User: How does a nanobody grip a site where helices and a short loop mix exposed aromatic and aliphatic side chains with charges of both signs? The target is Armadillo repeat-containing protein 8 from Symbiodiniaceae.

Target sequence: MLSLHSENSRVQAFGCALLQSCACNSPEMRIRIGEMGGVEAIVQAMQQDLKAANVQAFGASALQSLAMQNQDNVRRCHKLKVVDLVADAMEAHPYSLKLREFGEMLTNTIEG

Starting nanobody: EVQLVESGGGLVQAGGSLRLSCVASGIILAYSENAWYRQPPGNERDWVATIWRSRTIYADSVKGRFTVSRDNAKNTLYLQMNSLEPEDTATYYCWDDSAGIWGQGTLVTVSS

Predicted complex (target, then binder):
């Protein structure tokens, strides 16, 4: 049972990667995932496991794909205070270049 | 099965060099963020270096002496360690963010 935490973070990171893959080339999938609560689910995964750098990086990447050219998902990110969440994630994991890249992109998409 | 296997550790005199290898199977390292960590005897695991795409960053204690690299054709992560010091003595682990896994580690002992 000592590995339950790391297996949970792998499942969460994999789920974020699947959502990112669905959203990155499909504006329709961004809409559908947003309506189904996908933004909220990714935020919850990131909040639950701040110590898992991979969950933070894949979560930020998925949120970026959902928010790209989709104002409803940008509004969802605002409501959930995603900019603050990503800032906390990047501070917790200064050794992840991937998280820095996607966290900065996502903040720009939400605020910019 | 997804695995990371470190090798190349051993006993070396202060001022010497070693190259560590981490061979991956079941995943493609080129699409991941990878890192080296080390665990000195009786201490916590410390971050050493990260590689993401073409970018690298290093812990201050190893900067200028260690180089992380990746050979995508061999699906292998490397850590070149030069000017080794006794405080570099540790078990060295590789990390892959896509799979969320560690290798088993390889022991490096630097004698004065």
């Amino acid at each position: 049972m000592l590995s339950l935490h790391s297996e949970n973070s792998r499942v969460q990171a994999f789920g974020c990667a699947l959502l990112q893959s669905c959203a990155c080339n499909s504006p329709e999938m961004r809409i559908r995932i947003g309506e189904m609560g996908g933004v909220e689910a990714i935020v919850q995964a990131m909040q639950q496991d701040l110590k898992a750098a991979n969950v933070q990086a894949f979560g930020a990447s998925a949120l970026q794909s959902l928010a790209m050219q989709n104002q409803d998902n940008v509004r969802r990110c605002h409501k959930l205070k995603v900019v603050d969440l990503v800032a906390d994630a990047m501070e917790a994991h200064p050794y992840s270049l991937k998280l820095r890249e996607f966290g900065e992109m996502l903040t720009n998409t939400i605020e910019g | 099965e997804v695995q990371l296997v470190e090798s190349g550790g051993g006993l070396v005199q202060a001022g010497g060099s070693l190259r560590l290898s981490c061979v991956a199977s079941g995943i493609i390292l080129a699409y991941s963020e990878n890192a080296w960590y080390r665990q000195p005897p009786g201490n916590e695991r410390d971050w050493v270096a990260t590689i993401w795409r073409s970018r690298t960053i290093y812990a201050d204690s190893v900067k200028g002496r260690f180089t992380v690299s990746r050979d995508n054709a061999k699906n292998t992560l490397y850590l070149q360690m030069n000017s080794l010091e006794p405080e570099d003595t540790a078990t060295y682990y590789c990390w892959d963010d896509s799979a969320g896994i560690w290798g088993q580690g390889t022991l490096v002992t630097v004698s004065s």

Expert: It has to cover the greasy surface while giving any polar group it buries a partner. Every structure and outcome here is predicted, and none is measured. Numbering runs sequentially along each chain and follows no antibody scheme.

User: Would W52M/D97L/I101Q disrupt binding?

Expert: Yes, the prediction is severe disruption, with no reliable pose. In the parent sequence, binder W52 in CDR2 lies against target L97 and K98 and hydrogen-bonds to target E101, while binder D97 in CDR3 pairs with target K98. Methionine and leucine cannot reproduce those polar bonds, which may explain the loss. Binder I101 only grazes target R10.

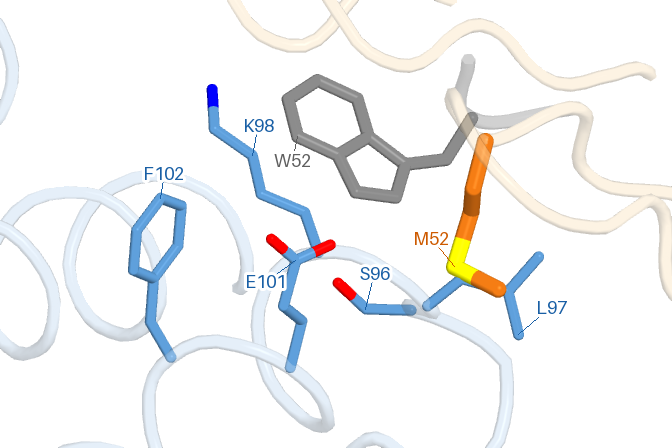
W52M laid onto the parent pose near target L97, K98 and E101, with the old side chain gray, the new one orange and target residues blue. In every panel, a dashed line is a polar contact in that particular model; only those that persist from model to model count as bonds in the text.

User: Is I57L/D97G/A99V a help, a hindrance or neither?

Expert: Neither, by prediction. Binder L57 covers target Y95 and L97 as isoleucine does. CDR3 gives up its salt bridge to target K98 and its backbone bonds to target N54 and R10, which suggests that its starting contacts contribute little.

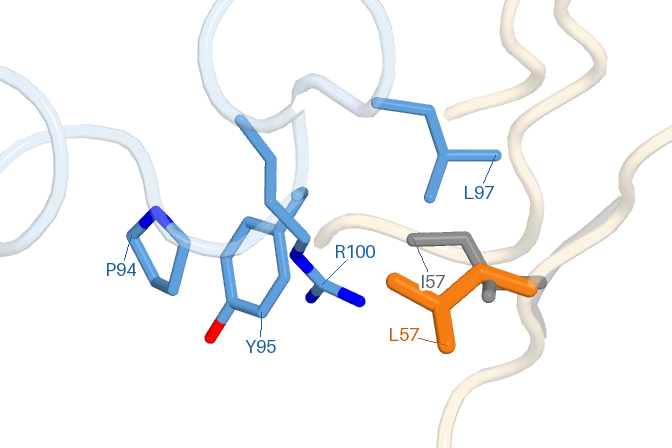
I57L beside target Y95 and L97.

User: Does T50P/S98N make the nanobody bind better?

Expert: No, it is predicted to bind far worse. Binder T50 in CDR2 hydrogen-bonds to the backbone of target Y95, whereas proline, lacking a hydroxyl, only packs there. Binder E33 in CDR1 also loses its bond to target S96. The new hydrogen bond from binder N98 to target K98 apparently cannot compensate.

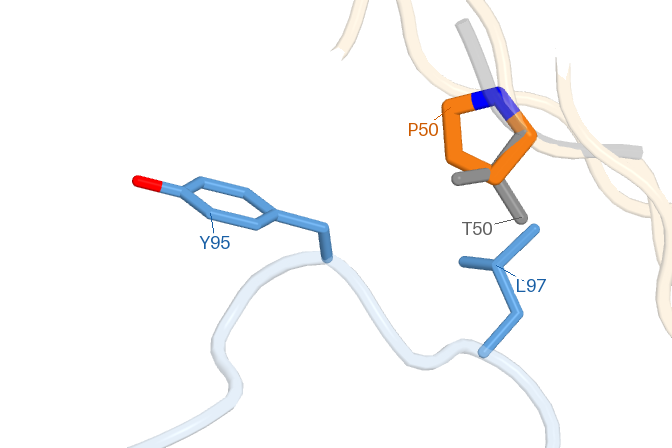
T50P beside target Y95 and L97.

User: What would you expect D97N/G100Y/I101Q to do to binding strength?

Expert: Probably nothing much. Binder N97 loses the salt bridge but bonds to the backbone of target N54. Binder Y100 rests on target A52 and N54, and binder Q101 hydrogen-bonds to target R10, replacing a backbone bond from G100. These exchanges seem to balance.

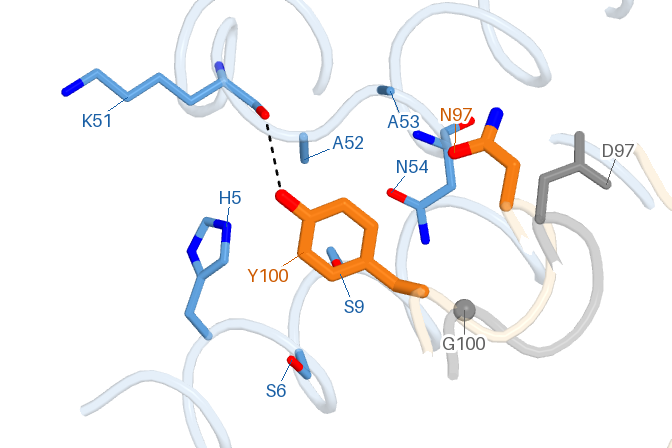
D97N and G100Y near target A52, A53 and N54.

User: Characterise the outcome of E33G/I57K/S98N.

Expert: Heavily impaired binding is predicted, and no dependable complex emerges. Binder E33 normally hydrogen-bonds to target S96 and the backbone of target L97 and K98, all of which glycine would forfeit. Lysine at binder 57 also brings a charge to the greasy target Y95 and L97. Either could be responsible.

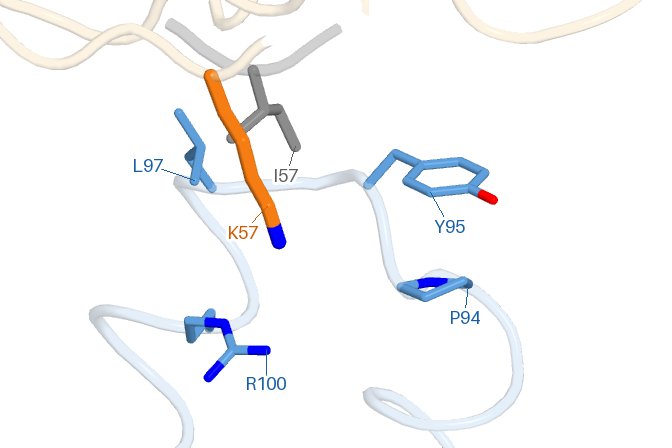
I57K near target Y95 and L97.

User: Would E33M/D97R bind better or worse than the parent sequence?

Expert: Far worse in the model, which cannot place it with confidence. Methionine has roughly the reach of binder E33 but no carboxylate to accept backbone hydrogen bonds. Arginine at binder 97 reverses a charge that faces target K98, so repulsion may add to the cost.

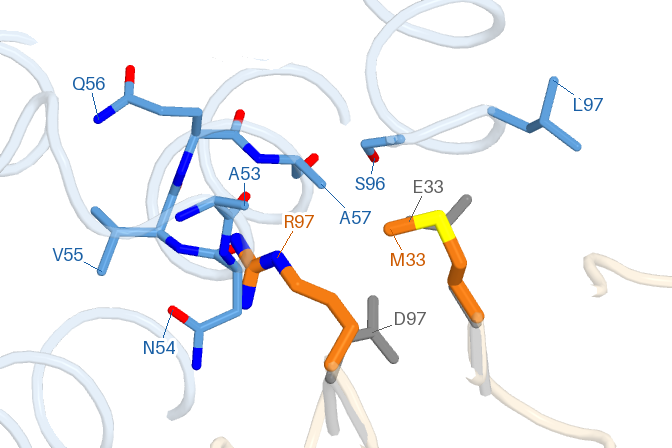
E33M and D97R laid onto the parent pose near target N54, S96 and L97.

User: Would E33G/A99E/G100E disrupt binding?

Expert: Yes, drastically, as predicted, leaving no trustworthy pose. Binder A99 and G100 meet target R10 through their backbone, and glutamates might suit that arginine. Any such benefit seems unable to cover the loss of binder E33's bonds, though the glutamates could also be harmful themselves.

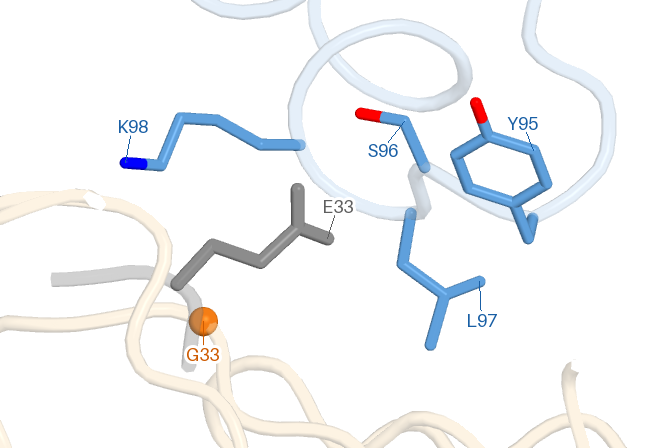
E33G beside target S96, L97 and K98.

User: What is your verdict on E33P/R55L?

Expert: A major predicted hindrance, with the pose unresolved. Proline cannot supply binder E33's hydrogen bonds and may distort CDR1. Binder R55 packs on target L97, a role leucine could plausibly fill, so suspicion falls mainly on position 33.

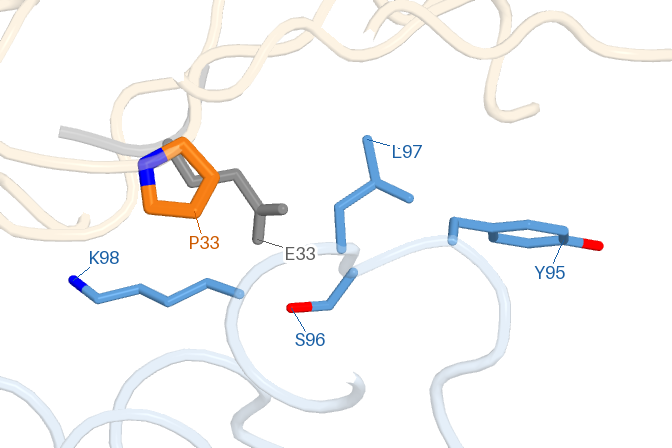
E33P laid onto the parent pose near target S96, L97 and K98.

User: Does D97Y/S98N/A99D improve binding?

Expert: Yes, predicted binding goes up, and this mutant becomes the parent sequence. Binder Y97 trades the salt bridge for packing on target A53 and S96 and a hydrogen bond to the backbone of target Y95, a good use of a ring tipped with a hydroxyl. Binder N98, where serine only brushes target F58, now packs on it and makes a backbone bond to target N54. Binder D99 pairs with target R10, and binder R55 gains a salt bridge to target E101. The credit belongs to the edits as a set.

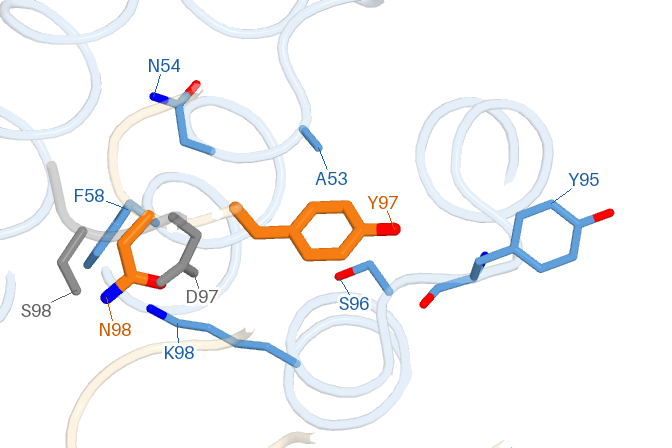
D97Y and S98N among target A53, N54, F58, Y95 and S96.

User: What should E33G/Y97V/D99F do to binding strength?

Expert: Probably weaken it greatly, as no convincing pose is predicted. Binder E33's bonds would go, valine lacks the reach and hydroxyl of binder Y97, and phenylalanine cannot form a salt bridge with target R10. Their separate costs are unknown.

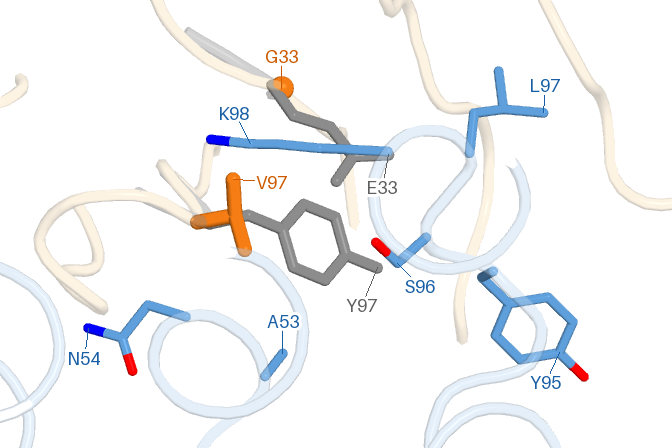
Y97V and E33G laid onto the parent pose near target A53, Y95, S96 and K98.

User: How would you characterise T50I/D99A/G100S?

Expert: As sharply impaired in prediction, with no settled binding mode. Isoleucine keeps the branching of binder T50 but lacks a hydroxyl for the backbone of target Y95. Alanine removes the salt bridge to target R10, and binder G100 has little contact to lose. The starting design docks with A99, so T50I is the likelier cause.

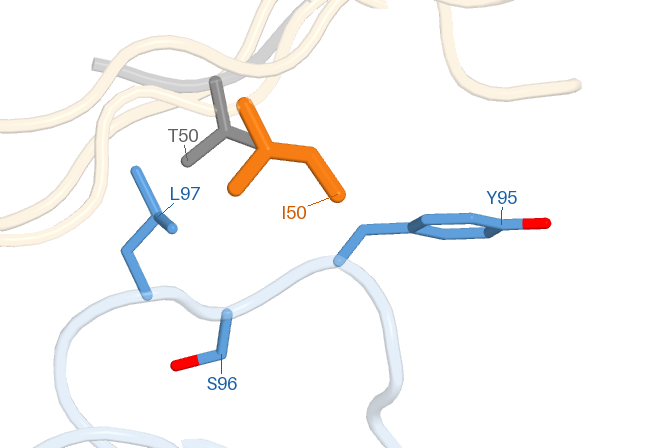
T50I laid onto the parent pose near target Y95, S96 and L97.

User: Is T50L/Y97N better or worse than the parent sequence?

Expert: Much worse, as modelled. Binder L50 packs on target Y95 and L97, while binder N97 sits against target A53 and N54. Both hydrogen bonds to the backbone of target Y95 disappear, as does binder N98's backbone bond to target N54. Greasy contact seems a poor substitute.

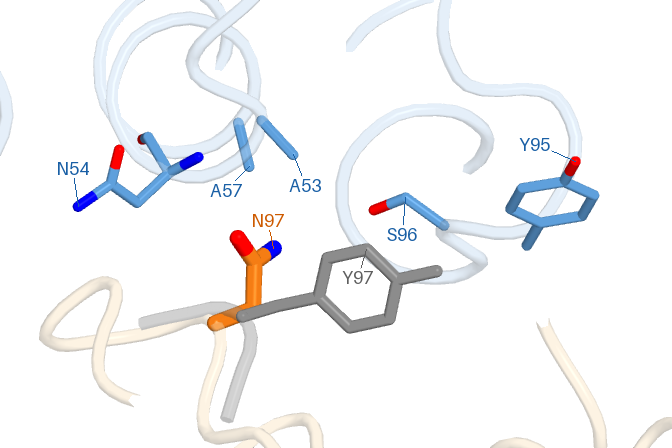
Y97N near target A53, N54 and Y95.

User: Would R55N/Y97W/D99N disrupt binding?

Expert: Yes, it is predicted to suffer badly. Binder W97 covers target A53, Y95 and S96 but misses tyrosine's hydrogen bond. Binder N55 loses the salt bridge to target E101, and binder N99 only skims target R10. The combined loss of polar contacts may be the reason.

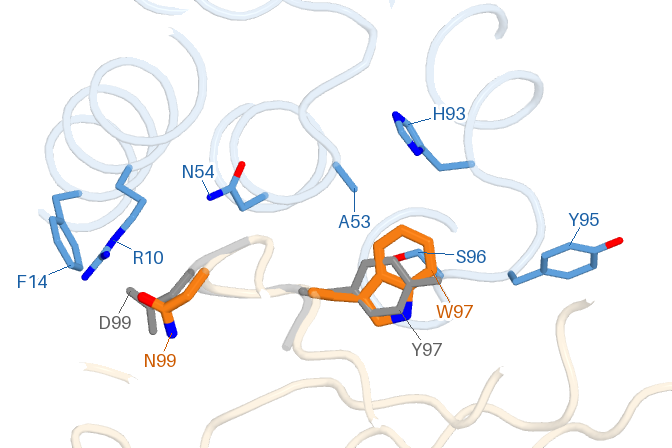
Y97W and D99N near target R10, A53, Y95 and S96.

User: Does R53K/N98R/D99Q help, hinder or do neither?

Expert: It hinders predicted binding, though less drastically. Binder K53 preserves the salt bridge to target E101. Binder R98 still packs on target F58 but loses the backbone bond to target N54, and brings positive charge near target K98. Binder Q99 swaps the salt bridge with target R10 for a backbone bond. The cost probably lies in CDR3.

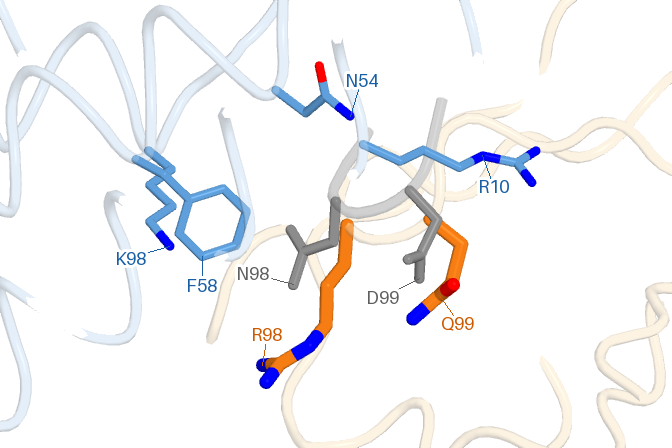
N98R and D99Q near target R10, N54, F58 and K98.

User: Does D99N/G100A make it bind better?

Expert: Yes, modelled binding improves, and both edits pass into the parent sequence. Binder N99 replaces the salt bridge to target R10 with a backbone hydrogen bond, and binder A100 grazes target N54 as glycine does. These contacts don't explain the gain, though alanine might steady the loop. The result does suggest that D99N is not the main fault in R55N/Y97W/D99N.

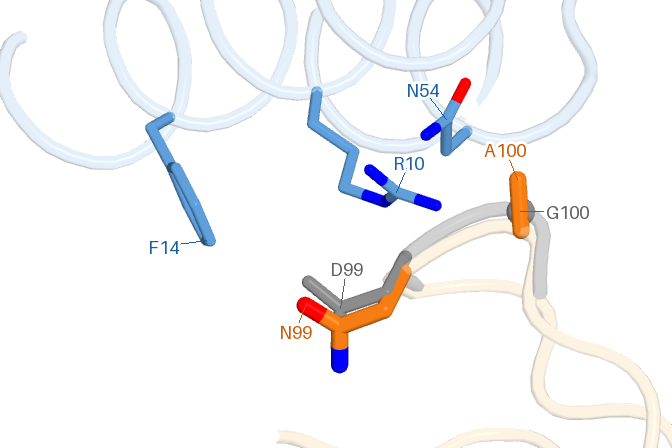
D99N and G100A near target R10, F14 and N54.

User: What effect do you expect from W52G/Y97L/N98R?

Expert: Probably much weaker binding, with no credible pose computed. Binder W52 now spans target L97, K98, E101 and F102, and glycine would leave that surface uncovered. Leucine removes binder Y97's hydroxyl, and arginine may unsettle binder N98's fit against target N54 and F58.

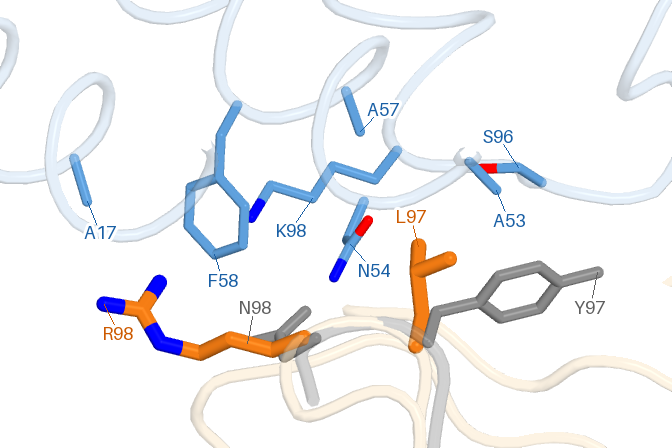
Y97L and N98R laid onto the parent pose near target A53, N54, F58 and K98.

User: Characterise the outcome of W52D/R55H.

Expert: Strongly impaired predicted binding. Binder D52 keeps only the packing on target L97 and puts a negative charge beside target E101. Binder H55 loses its salt bridge to that glutamate, and so does the unedited binder R53. Lost coverage and repulsion are both plausible causes.

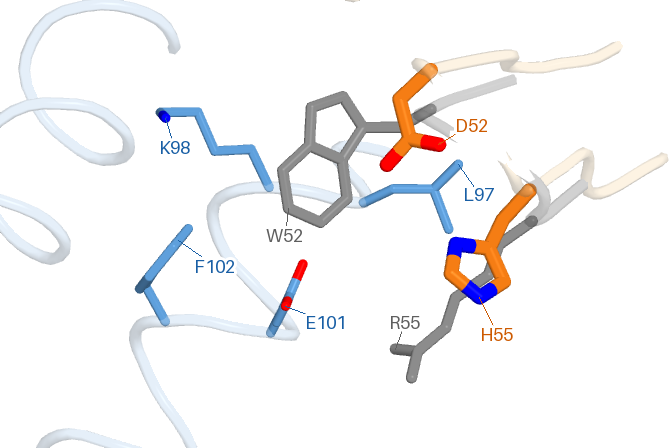
W52D and R55H near target L97, K98, E101 and F102.

User: Which design is best overall, and what does this target want?

Expert: The best carries D97Y/S98N/A99N/G100A relative to the start. Its interface is modelled with confidence, and its predicted binding is far better.

Final nanobody: EVQLVESGGGLVQAGGSLRLSCVASGIILAYSENAWYRQPPGNERDWVATIWRSRTIYADSVKGRFTVSRDNAKNTLYLQMNSLEPEDTATYYCWDYNNAIWGQGTLVTVSS

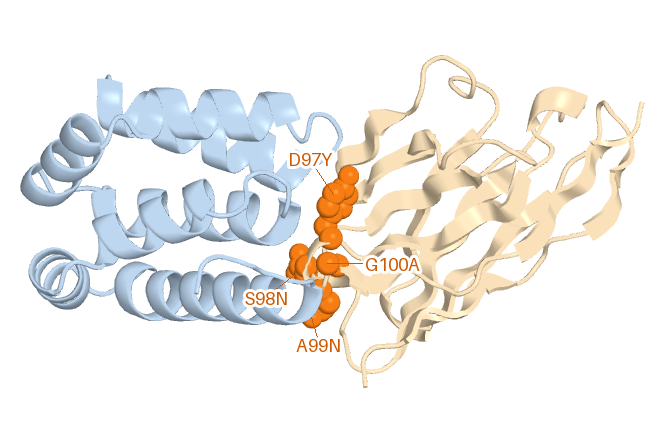
The final complex, with the target pale blue, the binder pale orange and side chains that differ from the start as orange spheres.

The predictions favor a binder that grips the target from Y95 to K98 with hydrogen bonds, surrounded by hydrophobic packing. That means glutamate at binder 33, threonine at 50 and tyrosine at 97, all reaching the target's backbone. Binder W47 and isoleucine or leucine at 57 cover target Y95, binder W52 covers the patch from target L97 to F102, and positive side chains at binder 53 and 55 meet target E101. In CDR3, the favored N98, N99 and A100 lie along target F58, N54 and R10, and a salt bridge to R10 appears dispensable.

Avoid replacing binder E33, T50 or W52, since every mutant that does so is predicted to be far worse, although each carries other edits too. The predictions also argue against an acid beside target E101, arginine at binder 98, and giving up a hydrogen bond to the backbone of target Y95 for bulk alone.